Target, a bacterial DUF3303 domain-containing protein: MQFMLTWTLHPETFEEALQYFSQLTPEDDREQLGESVTLVGRWNDLVSRTGVAILESDDVSAVNDFCLKWTNVCDMKITPVMNDEKVRALGKSRS

Starting nanobody: EVQLVESGGGLVQAGGSLRLSCVASGIIVEKHILAWYRQPPGNERDWVATISKVLIFEADSVKGRFTVSRDNAKNTLYLQMNSLEPEDTATYYCWDKTGKIWGQGTLVTVSS

Predicted structure:
Amino acid sequence: MQFMLTWTLHPETFEEALQYFSQLTPEDDREQLGESVTLVGRWNDLVSRTGVAILESDDVSAVNDFCLKWTNVCDMKITPVMNDEKVRALGKSRS
Amino acid sequence: EVQLVESGGGLVQAGGSLRLSCVASGIIVEKHILAWYRQPPGNERDWVATISKVLIFEADSVKGRFTVSRDNAKNTLYLQMNSLEPEDTATYYCWDKTGKIWGQGTLVTVSS
């Protein structure tokens, strides 16, 4: 199951959050996400202090627990999403 | 010279508590990303917790039982370990991710 994360970084902690993130590796991402959550992709708009990521997981609690670690530095939204394969399959079943 | 020196390890019974310390010199702990790792006997080194100025992460296996913190005045990182289990038996290492320096480790043995 895929989830779209969107966030806005708080201005007062932005530099500290950026310095923290700048020192992370893909292995750090895997450790912090845990075994049940996979990062599909992540993009940041640093000028607006916003970003978007796609996570894959069958454990919504694990996704939320990860996001809650960040809430002292950003406001986050979690939205369930479907990839093209699932959307196309759903569309075919409706005809 | 950058040094990280862990202490506070020892033998404790299951259900007990320990507090580990990592005293740093040559860095300012508030400005670095610091972590605790542990190496169980005969196994690879596992991540336990990470702390920065504004963020804290803990591994799922220790969540609710272990708390990472720091004392900026003493330039010291702590790991408070509660409700210890035999599976927590390991050598615990302090890691400065920013400076890429390991401490020497402190042994924790949890008996049943």

The site is largely helical. The target's Tyr20, Trp70 and Val73 offer hydrophobic surface, with acidic Glu16, Asp28 and Glu31 nearby, and the nanobody meets them mainly through CDR2. Residues are numbered sequentially along each chain, not by an antibody scheme. All structures and binding effects here are computer predictions, not measurements.

Round 1 makes V54Y in CDR2, where valine rests against the target's Glu16 and Val73 and hydrogen-bonds through the backbone to Asn72. The predicted effect is positive, and this becomes the parent sequence. Tyrosine keeps those contacts, reaches Thr13 and hydrogen-bonds to Glu16, so its length and hydroxyl probably both help.

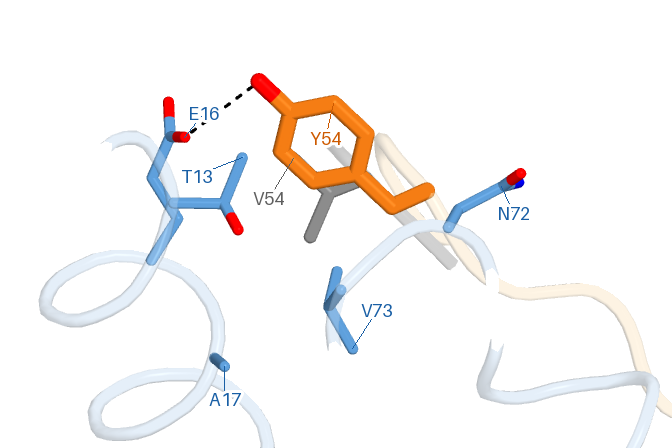
V54Y beside the target's Thr13, Glu16 and Val73, with the old side chain gray, the new one orange and target residues blue. Only one of the repeated predictions is pictured each time, with dashes for its possible hydrogen bonds; only those that persist from model to model count as bonds in the text.

Round 2 combines T50P, Y54I and F57L in CDR2. Thr50 grazes the target's Gln32, Tyr54 covers Thr13, Glu16 and Val73, and Phe57 lies against Gln32, Phe66, Lys69 and Trp70. The variant comes out far behind in the prediction, with no reliable binding arrangement. Proline may distort the backbone, though two rings are also lost.

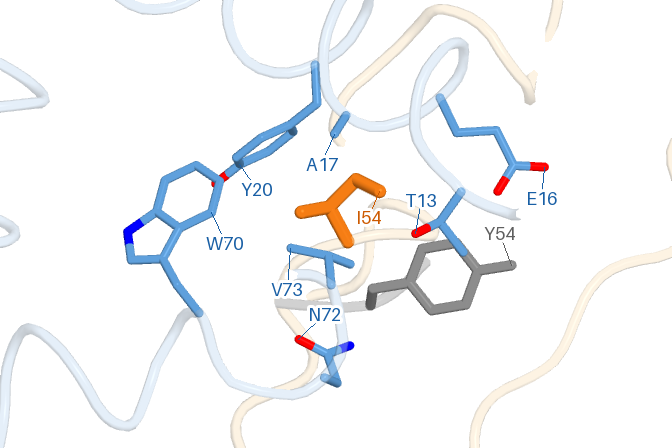
Y54I near the target's Thr13, Glu16 and Val73.

Round 3 returns position 54 to valine with Y54V and adds K31S and G99N, at CDR1 and CDR3 positions with no lasting target contact. Together they are predicted to be deleterious. Ser31 and Asn99 find no partner, while valine gives up the target's Thr13 and the hydrogen bond to Glu16, the likeliest cost.

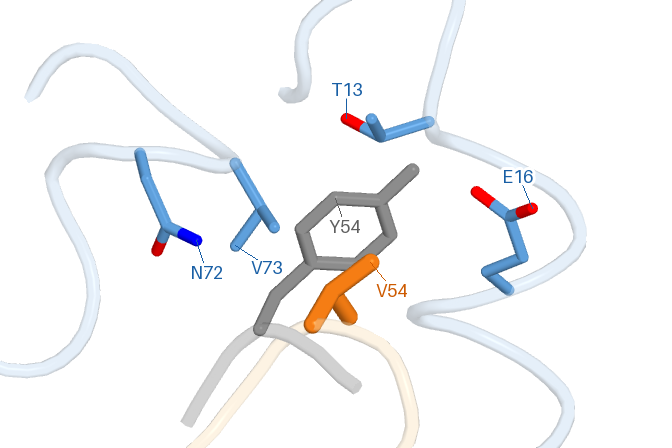
Y54V with the target's Thr13, Glu16 and Val73.

Round 4 tests K97L alone. This CDR3 lysine leans on the target's Leu24 and forms a salt bridge with Asp28. The predicted effect is strongly negative, and the complex cannot be modelled with confidence. Leucine carries no charge, which suggests this parent depends on a positive partner for Asp28.

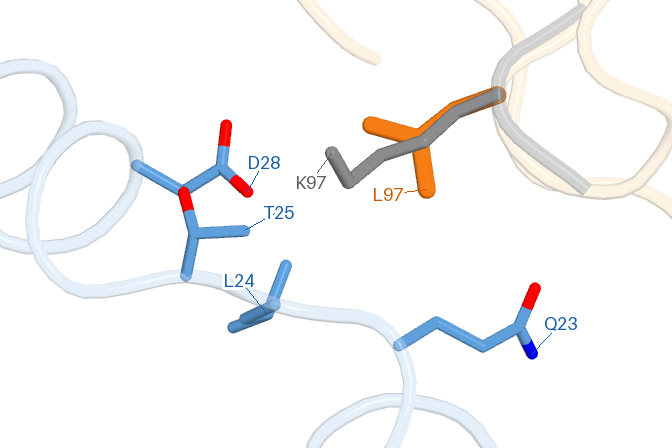
K97L laid onto the parent's pose, near the target's Leu24 and Asp28.

Round 5 makes S52N, Y54H and I56V in CDR2. Ser52 touches the target's Tyr20, Tyr54 spans Thr13 to Val73, and Ile56 brushes Lys69. This design is predicted to bind much more weakly. Asn52 keeps Tyr20, His54 still bonds to Glu16 but leaves Val73, and Val56 loses touch. Such modest shifts do not explain the size of the drop.

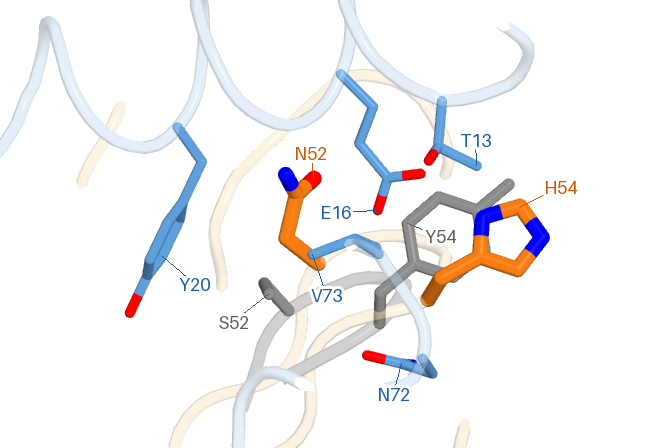
Y54H and S52N beside the target's Glu16, Tyr20 and Val73.

Round 6 brings H32E and G99N, both free of steady contacts, and Y54L, replacing the ring that bonds to the target's Glu16. The set is predicted to be neutral, and the parent sequence stays. Leucine loses that bond but still covers Thr13, Glu16 and Val73, so reach may matter more than the hydroxyl.

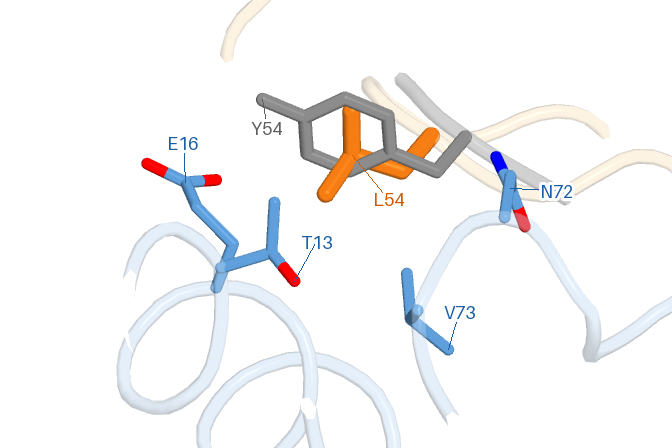
Y54L against the target's Thr13, Glu16 and Val73.

Round 7 tries S52R, L55F and F57Y. Ser52 and Leu55 share the target's Tyr20, while Leu55 and Phe57 share Trp70. The result is far inferior by the score and has no trustworthy pose. Three larger side chains may crowd this patch, but none can be singled out.

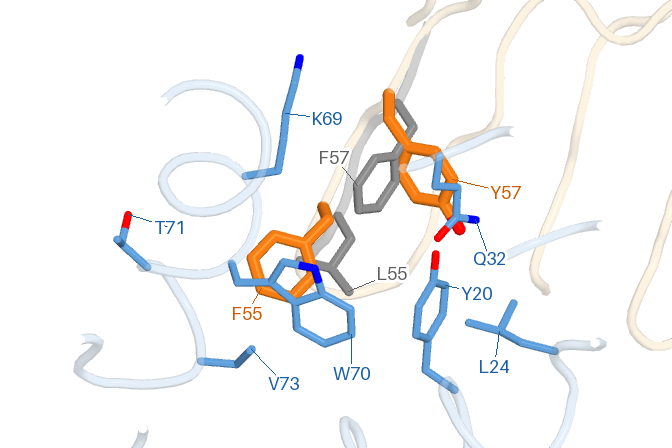
L55F and F57Y laid onto the parent's pose, near the target's Tyr20 and Trp70.

Round 8 joins H32Q, T50R and K97L. His32 has no steady partner, Thr50 skims the target's Gln32, and Lys97 pairs with Asp28. The variant is predicted to bind more tightly and becomes the parent sequence. Arg50 forms salt bridges with the target's Asp28 and Glu31, hydrogen-bonds to its Gln32 and lies against Tyr20. Leu97 settles on Gln23. Arginine probably takes over the lysine's job, which would explain why K97L is now tolerated.

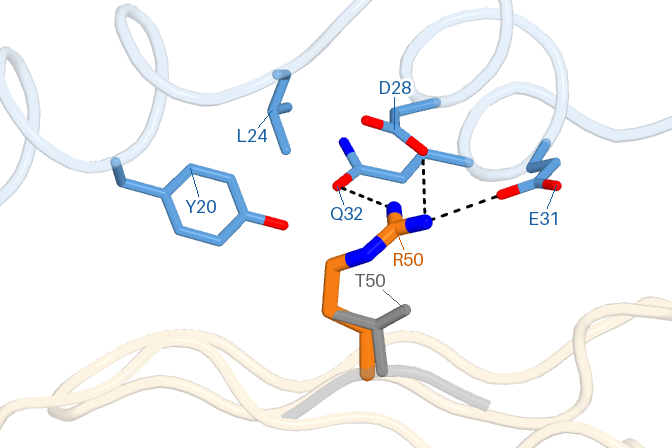
T50R among the target's Tyr20, Asp28, Glu31 and Gln32.

Round 9 makes K31D, S52Y and Y54V. Lys31 holds no steady contact, Ser52 touches only the target's Tyr20, and Tyr54 covers Thr13, Glu16 and Val73. The combination comes out ahead in the prediction, and all three substitutions are carried forward. Tyr52 spreads across Glu16, Gln19 and Tyr20, Val54 retains just the backbone bond to Asn72, and Asp31 finds no partner. The new ring may make up for the one removed.

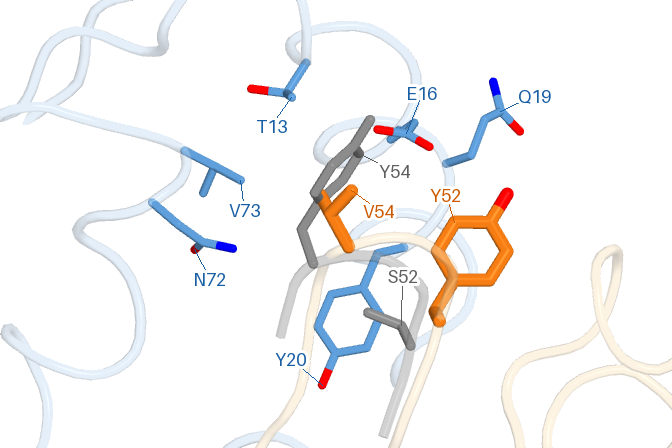
Y54V and S52Y near the target's Glu16, Gln19 and Tyr20.

Round 10 introduces I33Q, F57Q and L97H. Ile33 in CDR1 contacts the target's Tyr20 and Gln23, Phe57 meets Tyr20, Gln32, Lys69 and Trp70, and Leu97 rests on Gln23. The predicted effect is negative. Each new residue makes hydrogen bonds, but position 57 loses Trp70. Polar groups must shed water to bind, so these bonds may not repay the lost hydrophobic packing.

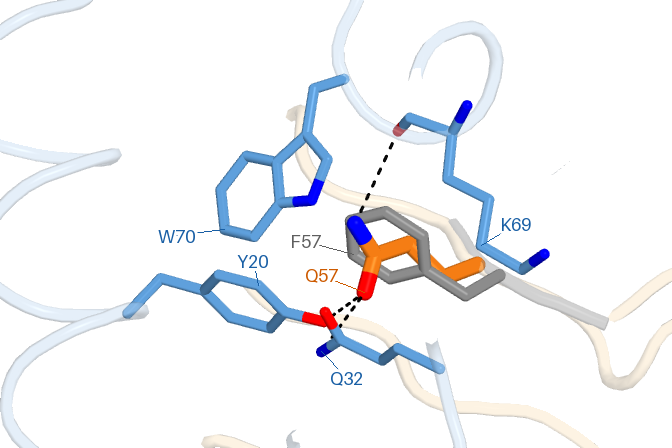
F57Q with the target's Tyr20, Gln32, Lys69 and Trp70.

Round 11 isolates R50T, removing the arginine that engages the target's Tyr20, Asp28, Glu31 and Gln32. Binding is predicted to be much weaker. Threonine only grazes Tyr20, and both salt bridges vanish. As in round 4, neither position 50 nor 97 offers Asp28 a positive charge.

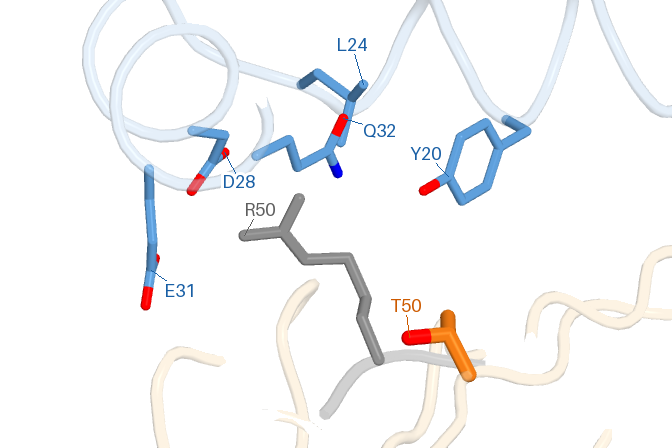
R50T beside the target's Tyr20, Asp28 and Glu31.

Round 12 repeats R50T with L97K, where leucine touches the target's Gln23, and G99N, at a position without steady contacts. The trio is predicted to be strongly deleterious. Lys97 regains Leu24 and the Asp28 salt bridge, but apparently cannot replace the arginine's wider network, which includes Glu31.

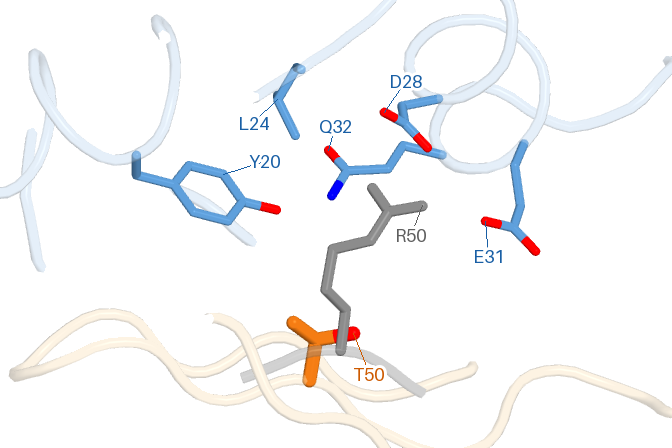
R50T near the target's Asp28, Glu31 and Gln32.

Round 13 tests Y52S alone, removing the ring that lies over the target's Glu16, Gln19 and Tyr20. It comes out behind in the prediction. Serine keeps only Tyr20, and fresh contacts from the binder's Lys53 and Val54 do not seem to compensate. This supports a real contribution from Tyr52 in round 9.

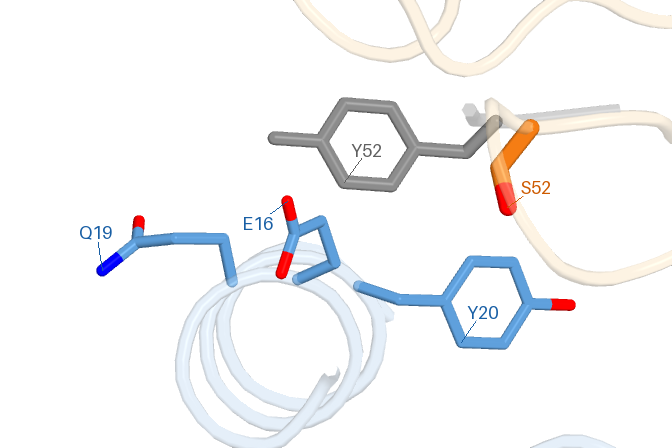
Y52S with the target's Glu16, Gln19 and Tyr20.

Round 14 replaces the same tyrosine through Y52D. The predicted effect is strongly negative. Aspartate also keeps only the target's Tyr20, but now the pose shifts, and the framework's Tyr37 and Trp47 lose packing on the target's Glu31 and Gln32, respectively. Repulsion from Glu16 may be why aspartate fares worse than serine.

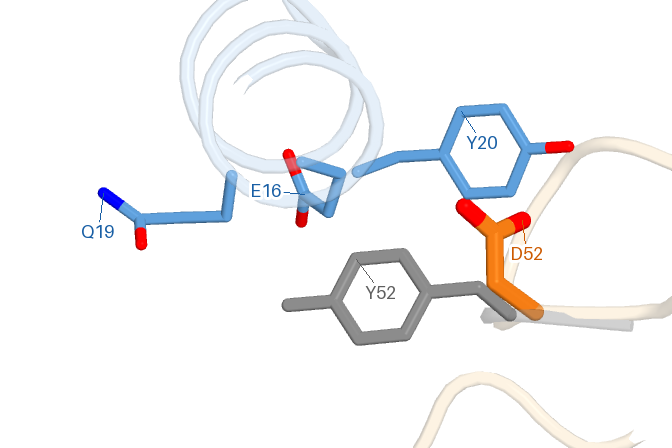
Y52D beside the target's Glu16, Gln19 and Tyr20.

Round 15 combines F57L, E58R and L97I. Phe57 sits among the target's Tyr20, Gln32, Lys69 and Trp70, Glu58 makes a backbone hydrogen bond to Lys69, and Leu97 contacts Gln23. The variant is inferior by the score. Leu57 loses Gln32, Arg58 loses the bond and Ile97 hardly reaches the target, so the cost may be shared.

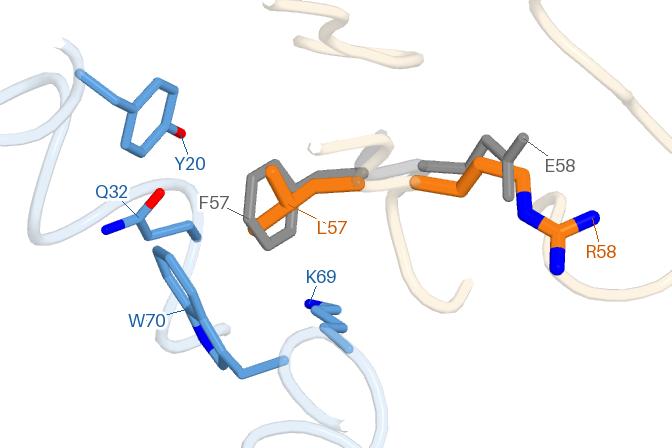
F57L and E58R near the target's Gln32, Lys69 and Trp70.

Round 16 makes I33M, L55Y and F57W. All three old residues touch the target's Tyr20, and the latter two also meet Trp70. The design falls far behind in the prediction, and no dependable pose emerges. As in round 7, larger side chains at 55 and 57 may not fit.

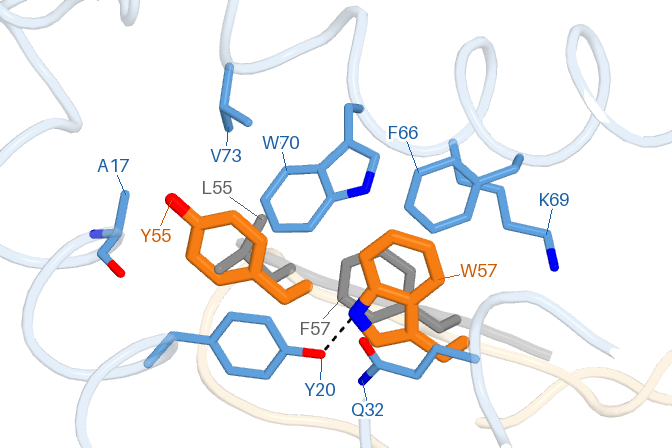
L55Y and F57W around the target's Tyr20, Trp70 and Val73.

Round 17 tries I33M, L55V and L97I. Ile33 and Leu97 share the target's Gln23, while Leu55 nestles against Tyr20, Trp70 and Val73. This variant is predicted to bind far more weakly. Met33 adds Leu24 and Ile97 only brushes Gln23, while Val55 trades Trp70 and Val73 for Glu16. That lost hydrophobic contact is a plausible cause, though it is not tested alone.

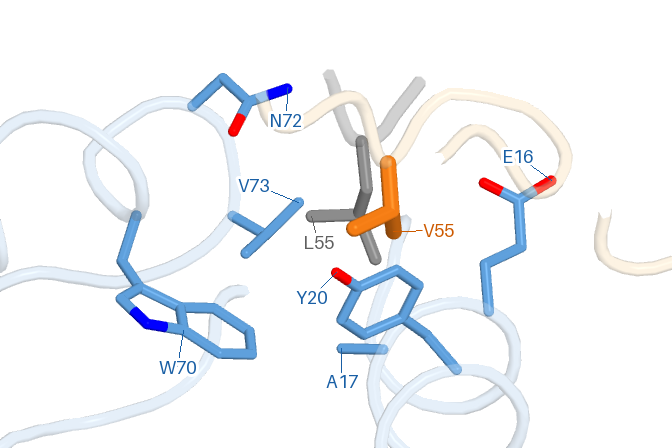
L55V near the target's Glu16, Tyr20, Trp70 and Val73.

The best design overall comes from round 9. It carries K31D, H32Q, T50R, S52Y and K97L, with valine back at 54, and is far ahead of the start in the prediction, with a confidently modelled interface.

Final nanobody: EVQLVESGGGLVQAGGSLRLSCVASGIIVEDQILAWYRQPPGNERDWVARIYKVLIFEADSVKGRFTVSRDNAKNTLYLQMNSLEPEDTATYYCWDLTGKIWGQGTLVTVSS

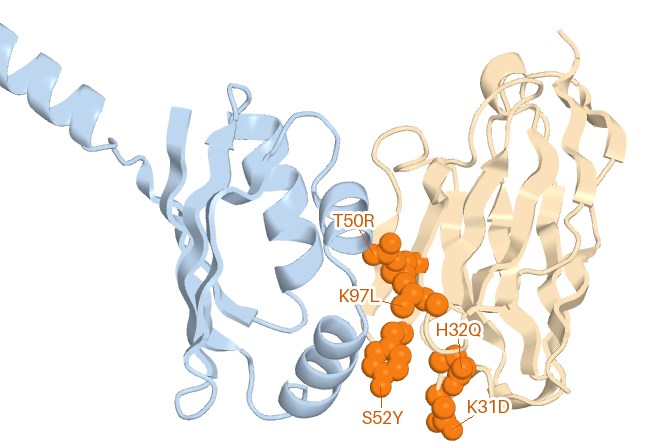
The final complex, with the target pale blue, the binder pale orange and side chains that differ from the start as orange spheres.

The predictions favor a binder that surrounds the target's Tyr20 and supplies positive charge to its Asp28 and Glu31. Arginine at binder position 50 does both, and tyrosine at 52 extends the packing to the target's Glu16 and Gln19. Position 54 benefits from tyrosine when 52 is serine, while valine serves in the design with Tyr52. Leu55 and Phe57 appear well sized for the patch around the target's Trp70, and Ile33 and Leu97 cover its Gln23, although the evidence for these four comes from combined substitutions.

The predictions disfavor leaving the target's Asp28 without a positive partner, shrinking binder position 52 or making it acidic, and combinations that enlarge, shrink or add polarity to the hydrophobic pair at 55 and 57.